Designing a minibinder for a Clostridium head-tail adaptor protein

A phenylalanine juts from a helix of the target, a Clostridium head-tail adaptor protein, with an arginine, a tyrosine and a methionine nearby. Everything said here about binding, structures and outcomes alike, is computed rather than measured.

The target sequence is: MYRDIMTLIAVSNDGKDPDGYPQEAEHSTEVYADKQSVKRSEFYASMQSGVNAVTVFKTRVEDFEYASYTAVNGAVYEPTRVLHQGRKYQIQRTYVNPKDSDQIELTCSDLGVVQSG

The starting binder, 92 residues long, is: SNKLKKYFRELKRMYEELKKLEGKEEKIKQLDKIAEKAKELRDEGFDQEAIDFMLRLLKKLREAVLKSDPQKVEQLINFGKEFMDVLEEEQN

The predicted pose of the binder on its target:
């Protein structure tokens, strides 16, 4: 049973600004979720890769798939970002354990890393 | 053990205090205090791999402070706080 809520965000490139120029479009879906503690090994791997994953969210696979956006041309955009308690995250990896296949784990980094450089 | 849990809660608090400091010199002094506190875990017989990781993280954080990269500083502080939560939870 999931005890929390997060917003899954799919980002597509089929949007237009008021002047008709291409613009990213965000597609948000609120889903039930659990915030999970990251195991030590994920911290070690994240620091070696230069991606500082700080949070794992778990939700239902069907909710994750429902949060995908299908554009008119048939392109499918899976969620790539999470909003949770006022903080935005980038989804770095997804994982579905074969022994628990109705759940998906989203390994996320704080979007504060968008200032890399 | 309850003693190790207290260490991890105190380290987390020290990261929270670091976030509130505004001066570069004050942040560096706090980072040195956190490093010394983390090194005390050697005397408690705690896992050397985890201690080495904490010290490497503090080195990266010190570098970010010296380079005046506040978003990287905040990111690495949050990363350190989350690691303390993981270590504390492992003691249950």

Binder helices 3 and 4 lay F53, F79 and F83 across the patch formed by target F43, Y44 and M47, while binder D47 and E90 form salt bridges with target R40. Each round makes replacements in the current lead, the best binder so far, and is compared with it.

What do A50S, Q75V and E82A do to the starting design? The variant scores far above it and becomes the current lead. On helix 3, S50 adds a hydroxyl that hydrogen-bonds to target R40 and Y44, which alanine only grazed. On helix 4, V75 trades packing on target N52 for light contacts, and A82 gives up a salt bridge to target K35 but stays against target F43. The new hydrogen bonds plausibly help, though no replacement is tested alone.

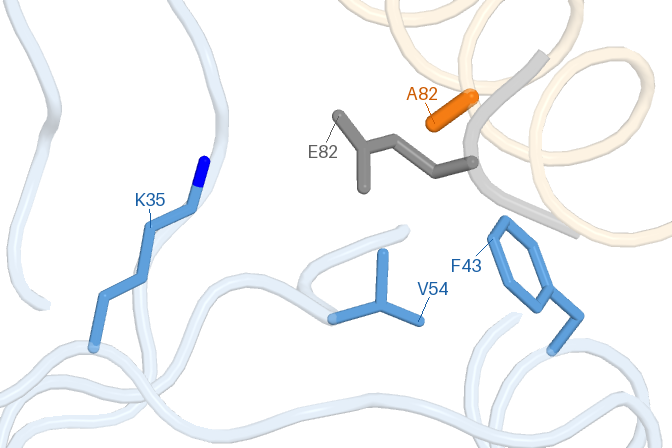
E82A beside target K35, F43 and V54, with the old side chain gray, the new one orange and target residues blue. Here and below, any dashes link polar atoms that lie close in one sampled model; the text goes by what most predictions agree on, which may be fewer bonds.

How do P70I, Q71N and E90L fare on helix 4? They are predicted to bind far worse, and the binder cannot be placed reliably. P70 and Q71 had little or no target contact, so losing the E90 salt bridge to target R40 is the likeliest cause.

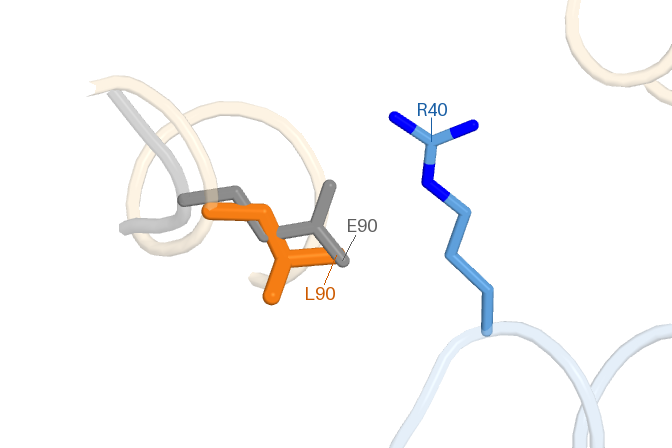
E90L near target R40, with the variant laid onto the earlier design's pose.

What follows from D32E, A38V and E49P? The modelled interface improves, and all three are carried forward. Positions 32 and 38, on helix 2, make no steady target contact. P49 rests on target Y44 as glutamate did, and binder R56 now reaches target M47. Proline often suits the start of a helix, which may matter here in helix 3.

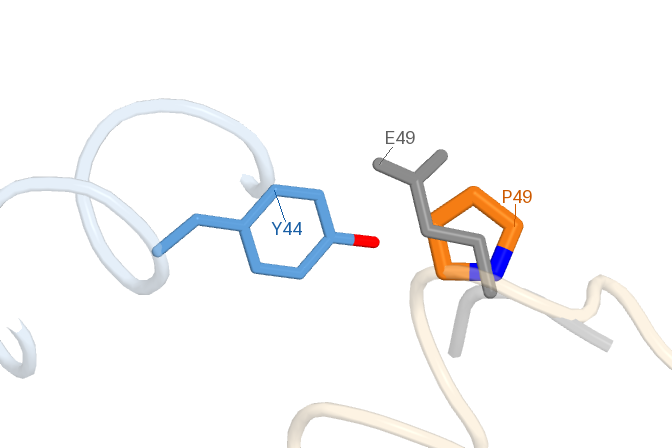
E49P beside target Y44.

Where do R56K, L58A and S68G leave the design? It is expected to be a stronger binder and takes over as the current lead. K56 on helix 3 lies against target M47 as arginine did, while position 58 and loop position 68 have no lasting contact before or after. The contacts do not explain the gain.

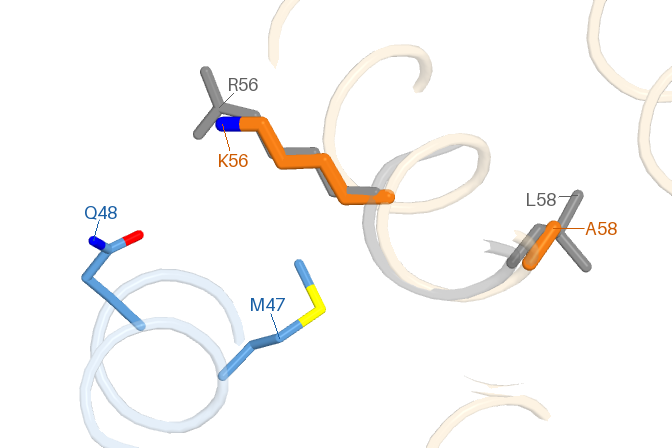
R56K and L58A with target M47 and Q48.

What is the effect of Y7W, K19Q and F46Y? The variant scores about level with the current lead, which stays. On helix 1, position 7 remains off the interface, and Q19 removes a positive charge near target R87. In a loop, Y46 just brushes target R40. Relieving the charge repulsion brings no evident benefit in this combination.

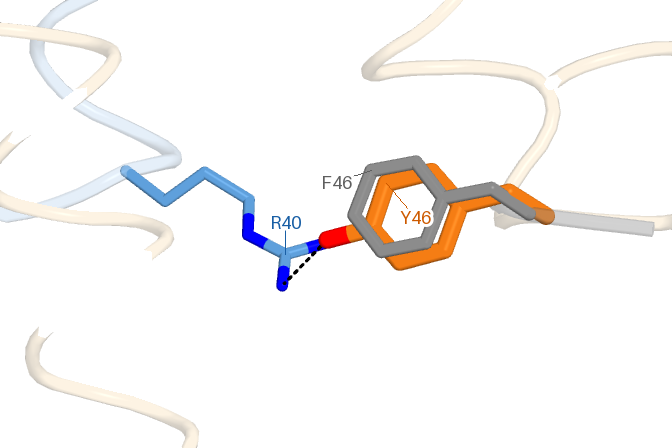
F46Y near target R40.

How does the complex respond to F53L, N78D and F79Q? The set is predicted to destabilize it greatly, leaving no dependable pose. Both phenylalanines covered target F43 and M47, and N78 hydrogen-bonded to the backbone of target D110. Removing aromatic surface and putting an acid beside that aspartate may both hurt.

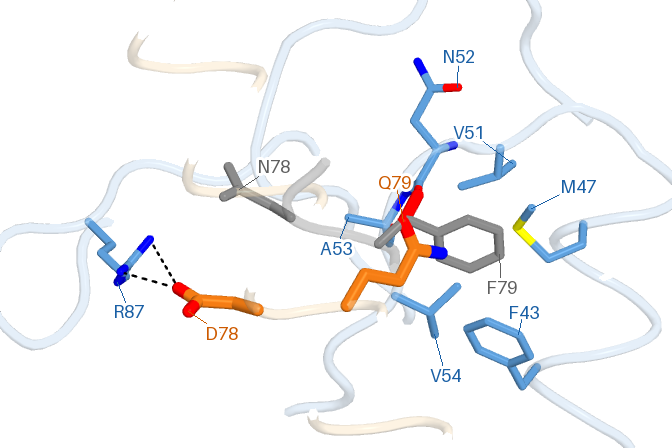
F79Q and N78D with target residues including F43, M47, N52 and R87.

What comes of K56E, F79Y and A82D? The modelled interface deteriorates sharply. E56 lets go of target M47. Y79 hydrogen-bonds to target S46 but loses most of the phenylalanine's packing, and binder N78 loses its backbone hydrogen bond. D82 gains salt bridges to target K35 and R87, which apparently cannot make up the difference.

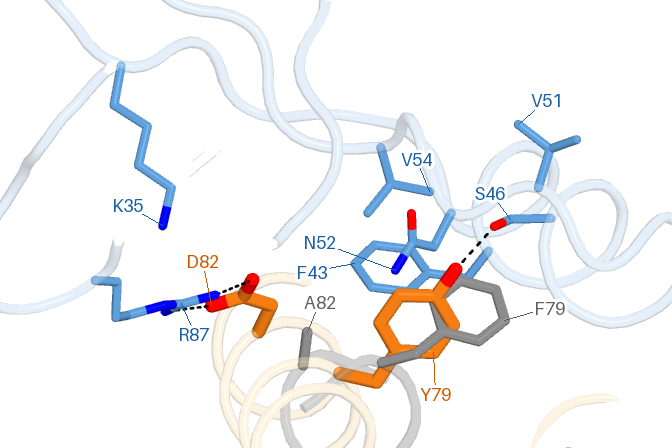
F79Y and A82D with target residues including K35, F43, S46 and R87.

What happens with D47Y, N78K and E90R? Predicted binding is far worse, with no trustworthy placement. Loop residue D47 and helix 4 residue E90 both paired with target R40. Both acids are now gone, and R90 would probably repel that arginine. The N78 amide is lost as well.

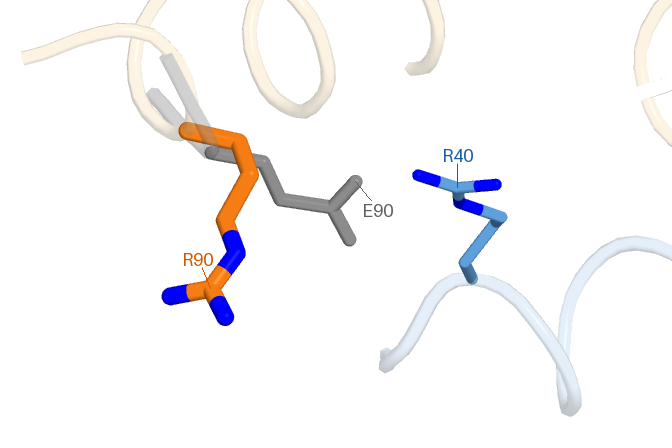
E90R near target R40, with the variant superimposed on the earlier design's pose.

How do P49I, K56I and E74P compare with the current lead? They score far below it. The isoleucines keep the contacts with target Y44 and M47, and E74 was only at the fringe of the interface, so lost contacts explain little. Proline may distort helix 4, where binder K81 now sits near the like charge of target R87.

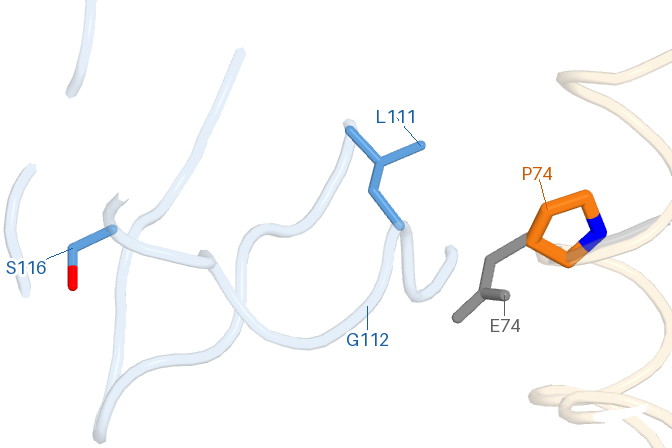
E74P with target L111, G112 and S116.

What do S50N, E74A and L76F bring? The result is expected to be a much weaker binder. N50 keeps the hydrogen bonds to target R40 and Y44, A74 stays peripheral, and F76 settles against target N52. However, binder D47 loses its salt bridge, P49 leaves target Y44 and F79 leaves target S46. A larger residue at 50 may push its neighbours out of place.

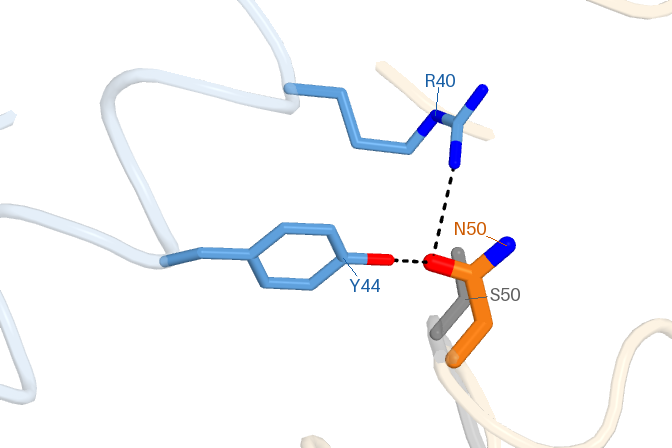
S50N with target R40 and Y44.

What if the replacements are S50Q, K56E and F79Y? These are predicted to destabilize the complex strongly. E56 still meets target M47, and Y79 keeps most of its packing while adding hydrogen bonds. Q50 bonds to target R40 but no longer to target Y44, and binder D47, P49 and L87 lose their contacts, again suggesting crowding around position 50.

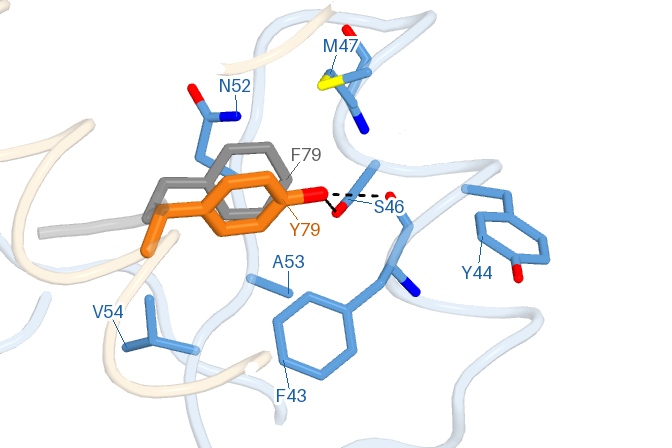
F79Y among target residues including F43, S46, M47 and V54.

How do L57V, N78Y and V86E play out? The variant scores well below the current lead. V57 engages target M47, Y78 hydrogen-bonds to target Y89, and E86 forms a salt bridge with target K39. Yet the bond to the target D110 backbone disappears, binder E74 approaches that acid, and F79 slips off target A53. New contacts need not outweigh those they displace.

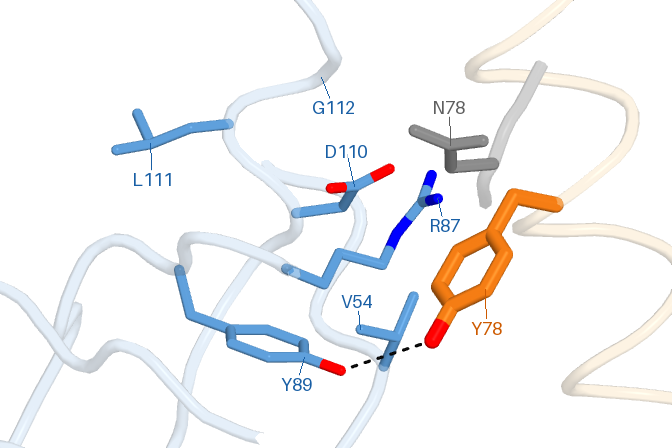
N78Y with target residues including V54, R87, Y89 and D110.

What results from P49I, L76N and N78Q? The modelled interface deteriorates markedly. I49 and N76 touch the target much as their predecessors did. Q78, one carbon longer than asparagine, misses the target D110 backbone, suggesting that the amide's reach matters. Binder K60 also parts from target M47, and F79 from target A53.

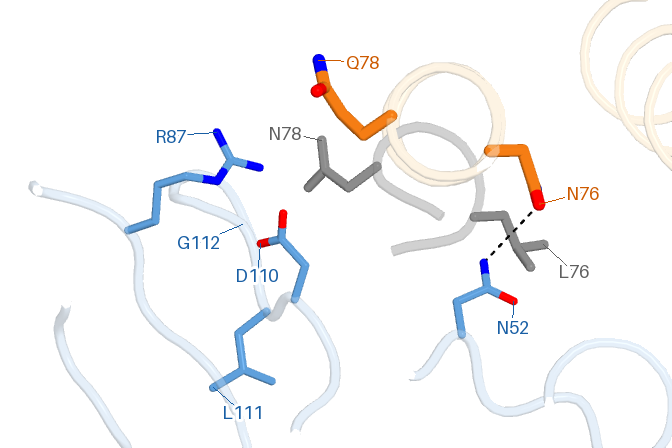
N78Q and L76N with target residues including N52, R87 and D110.

Where do S50I, V75K and E90Y take the design? It is predicted to bind far worse, and its position on the target becomes uncertain. Isoleucine cannot make serine's hydrogen bonds, nor tyrosine glutamate's salt bridge, so target R40 probably loses both interactions. K75 adds a long, charged chain where valine sat lightly.

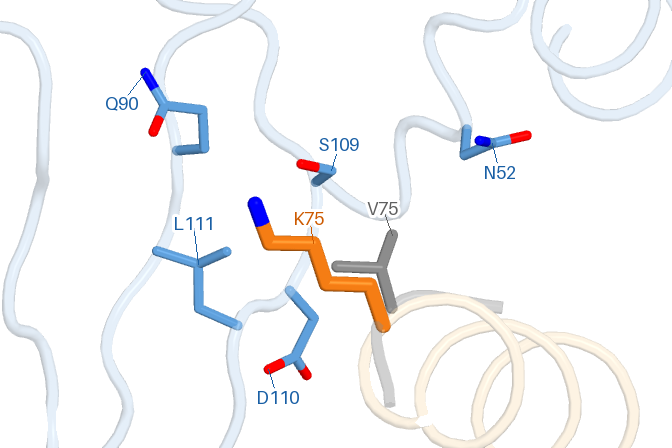
V75K near target N52, S109, D110 and L111, with the variant laid onto the earlier design's pose.

What about K56S, E74Y and E90G? A much weaker binder is expected, and no reliable pose emerges. Serine probably lacks lysine's reach to target M47, and Y74 adds bulk at the interface edge. Glycine removes the salt bridge to target R40 and may fray the end of helix 4.

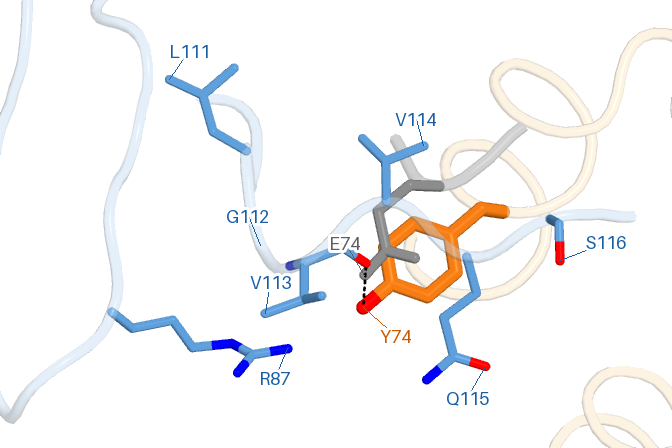
E74Y with target R87 and the stretch from L111 to S116.

How does the design take D47R, L57F and A82V? It scores far below the current lead and has no well-defined placement. R47 turns a partner of target R40 into a like charge. F57 and V82 add bulk where leucine skimmed target M47 and alanine fitted against target F43 and V54. Repulsion or crowding could be responsible.

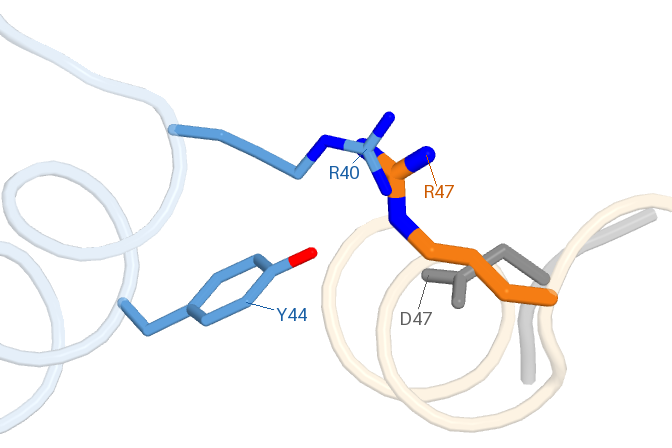
D47R near target R40 and Y44, with the variant overlaid on the earlier design's pose.

What changes with N78H, F83Y and L87Q? These helix 4 replacements are predicted to destabilize the complex severely, leaving its arrangement unresolved. F83 lay against target R40, F43 and Y44, and L87 against target R40, so added polar groups may be costly to bury. Histidine may also fail to reproduce the N78 hydrogen bond.

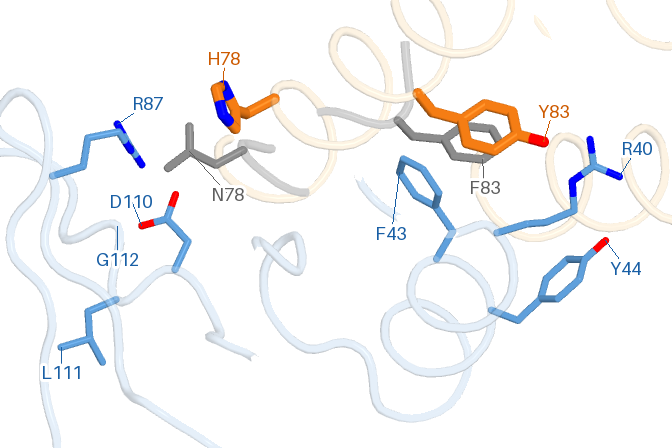
N78H and F83Y with target residues including R40, F43, Y44 and D110.

What do K60E, N78Y and F79M produce? This variant is predicted to bind much worse. E60 still leans on target M47, and Y78 again swaps the bond to target D110 for one to target Y89. M79 loses target S46, M47 and A53, suggesting that a flexible chain fills this space less fully than a ring.

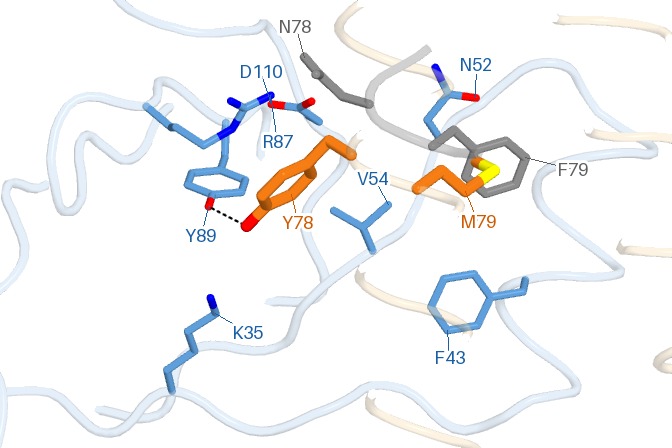
F79M and N78Y with target residues including F43, N52, V54, Y89 and D110.

The best design overall comes from the fourth round and scores far above the start. It carries D32E, A38V, E49P, A50S, R56K, L58A, S68G, Q75V and E82A.

Its sequence is: SNKLKKYFRELKRMYEELKKLEGKEEKIKQLEKIAEKVKELRDEGFDQPSIDFMLKLAKKLREAVLKGDPQKVEVLINFGKAFMDVLEEEQN

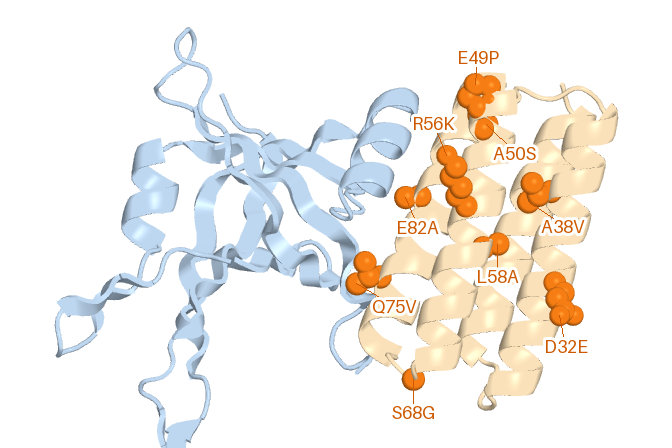
The whole final complex, with the target pale blue, the binder pale orange and side chains that differ from the start as orange spheres.

Because replacements always come in groups, preferences at single positions are inferences. The predictions favor a core of phenylalanines at binder positions 53, 79 and 83 over target F43, Y44 and M47. Around that core they favor a small A82, nonpolar P49, V86 and L87, and long side chains at 56 and 60 against target M47.

At the polar ends of the site, they favor acids at binder 47 and 90 for target R40, a compact serine at 50 for target R40 and Y44, and asparagine at 78 for the target D110 backbone. They argue against removing either acid, since every variant that does so loses a reliable pose. They also discourage enlarging S50 or A82, and trading N78 or F79 for other side chains, even ones that offer new hydrogen bonds.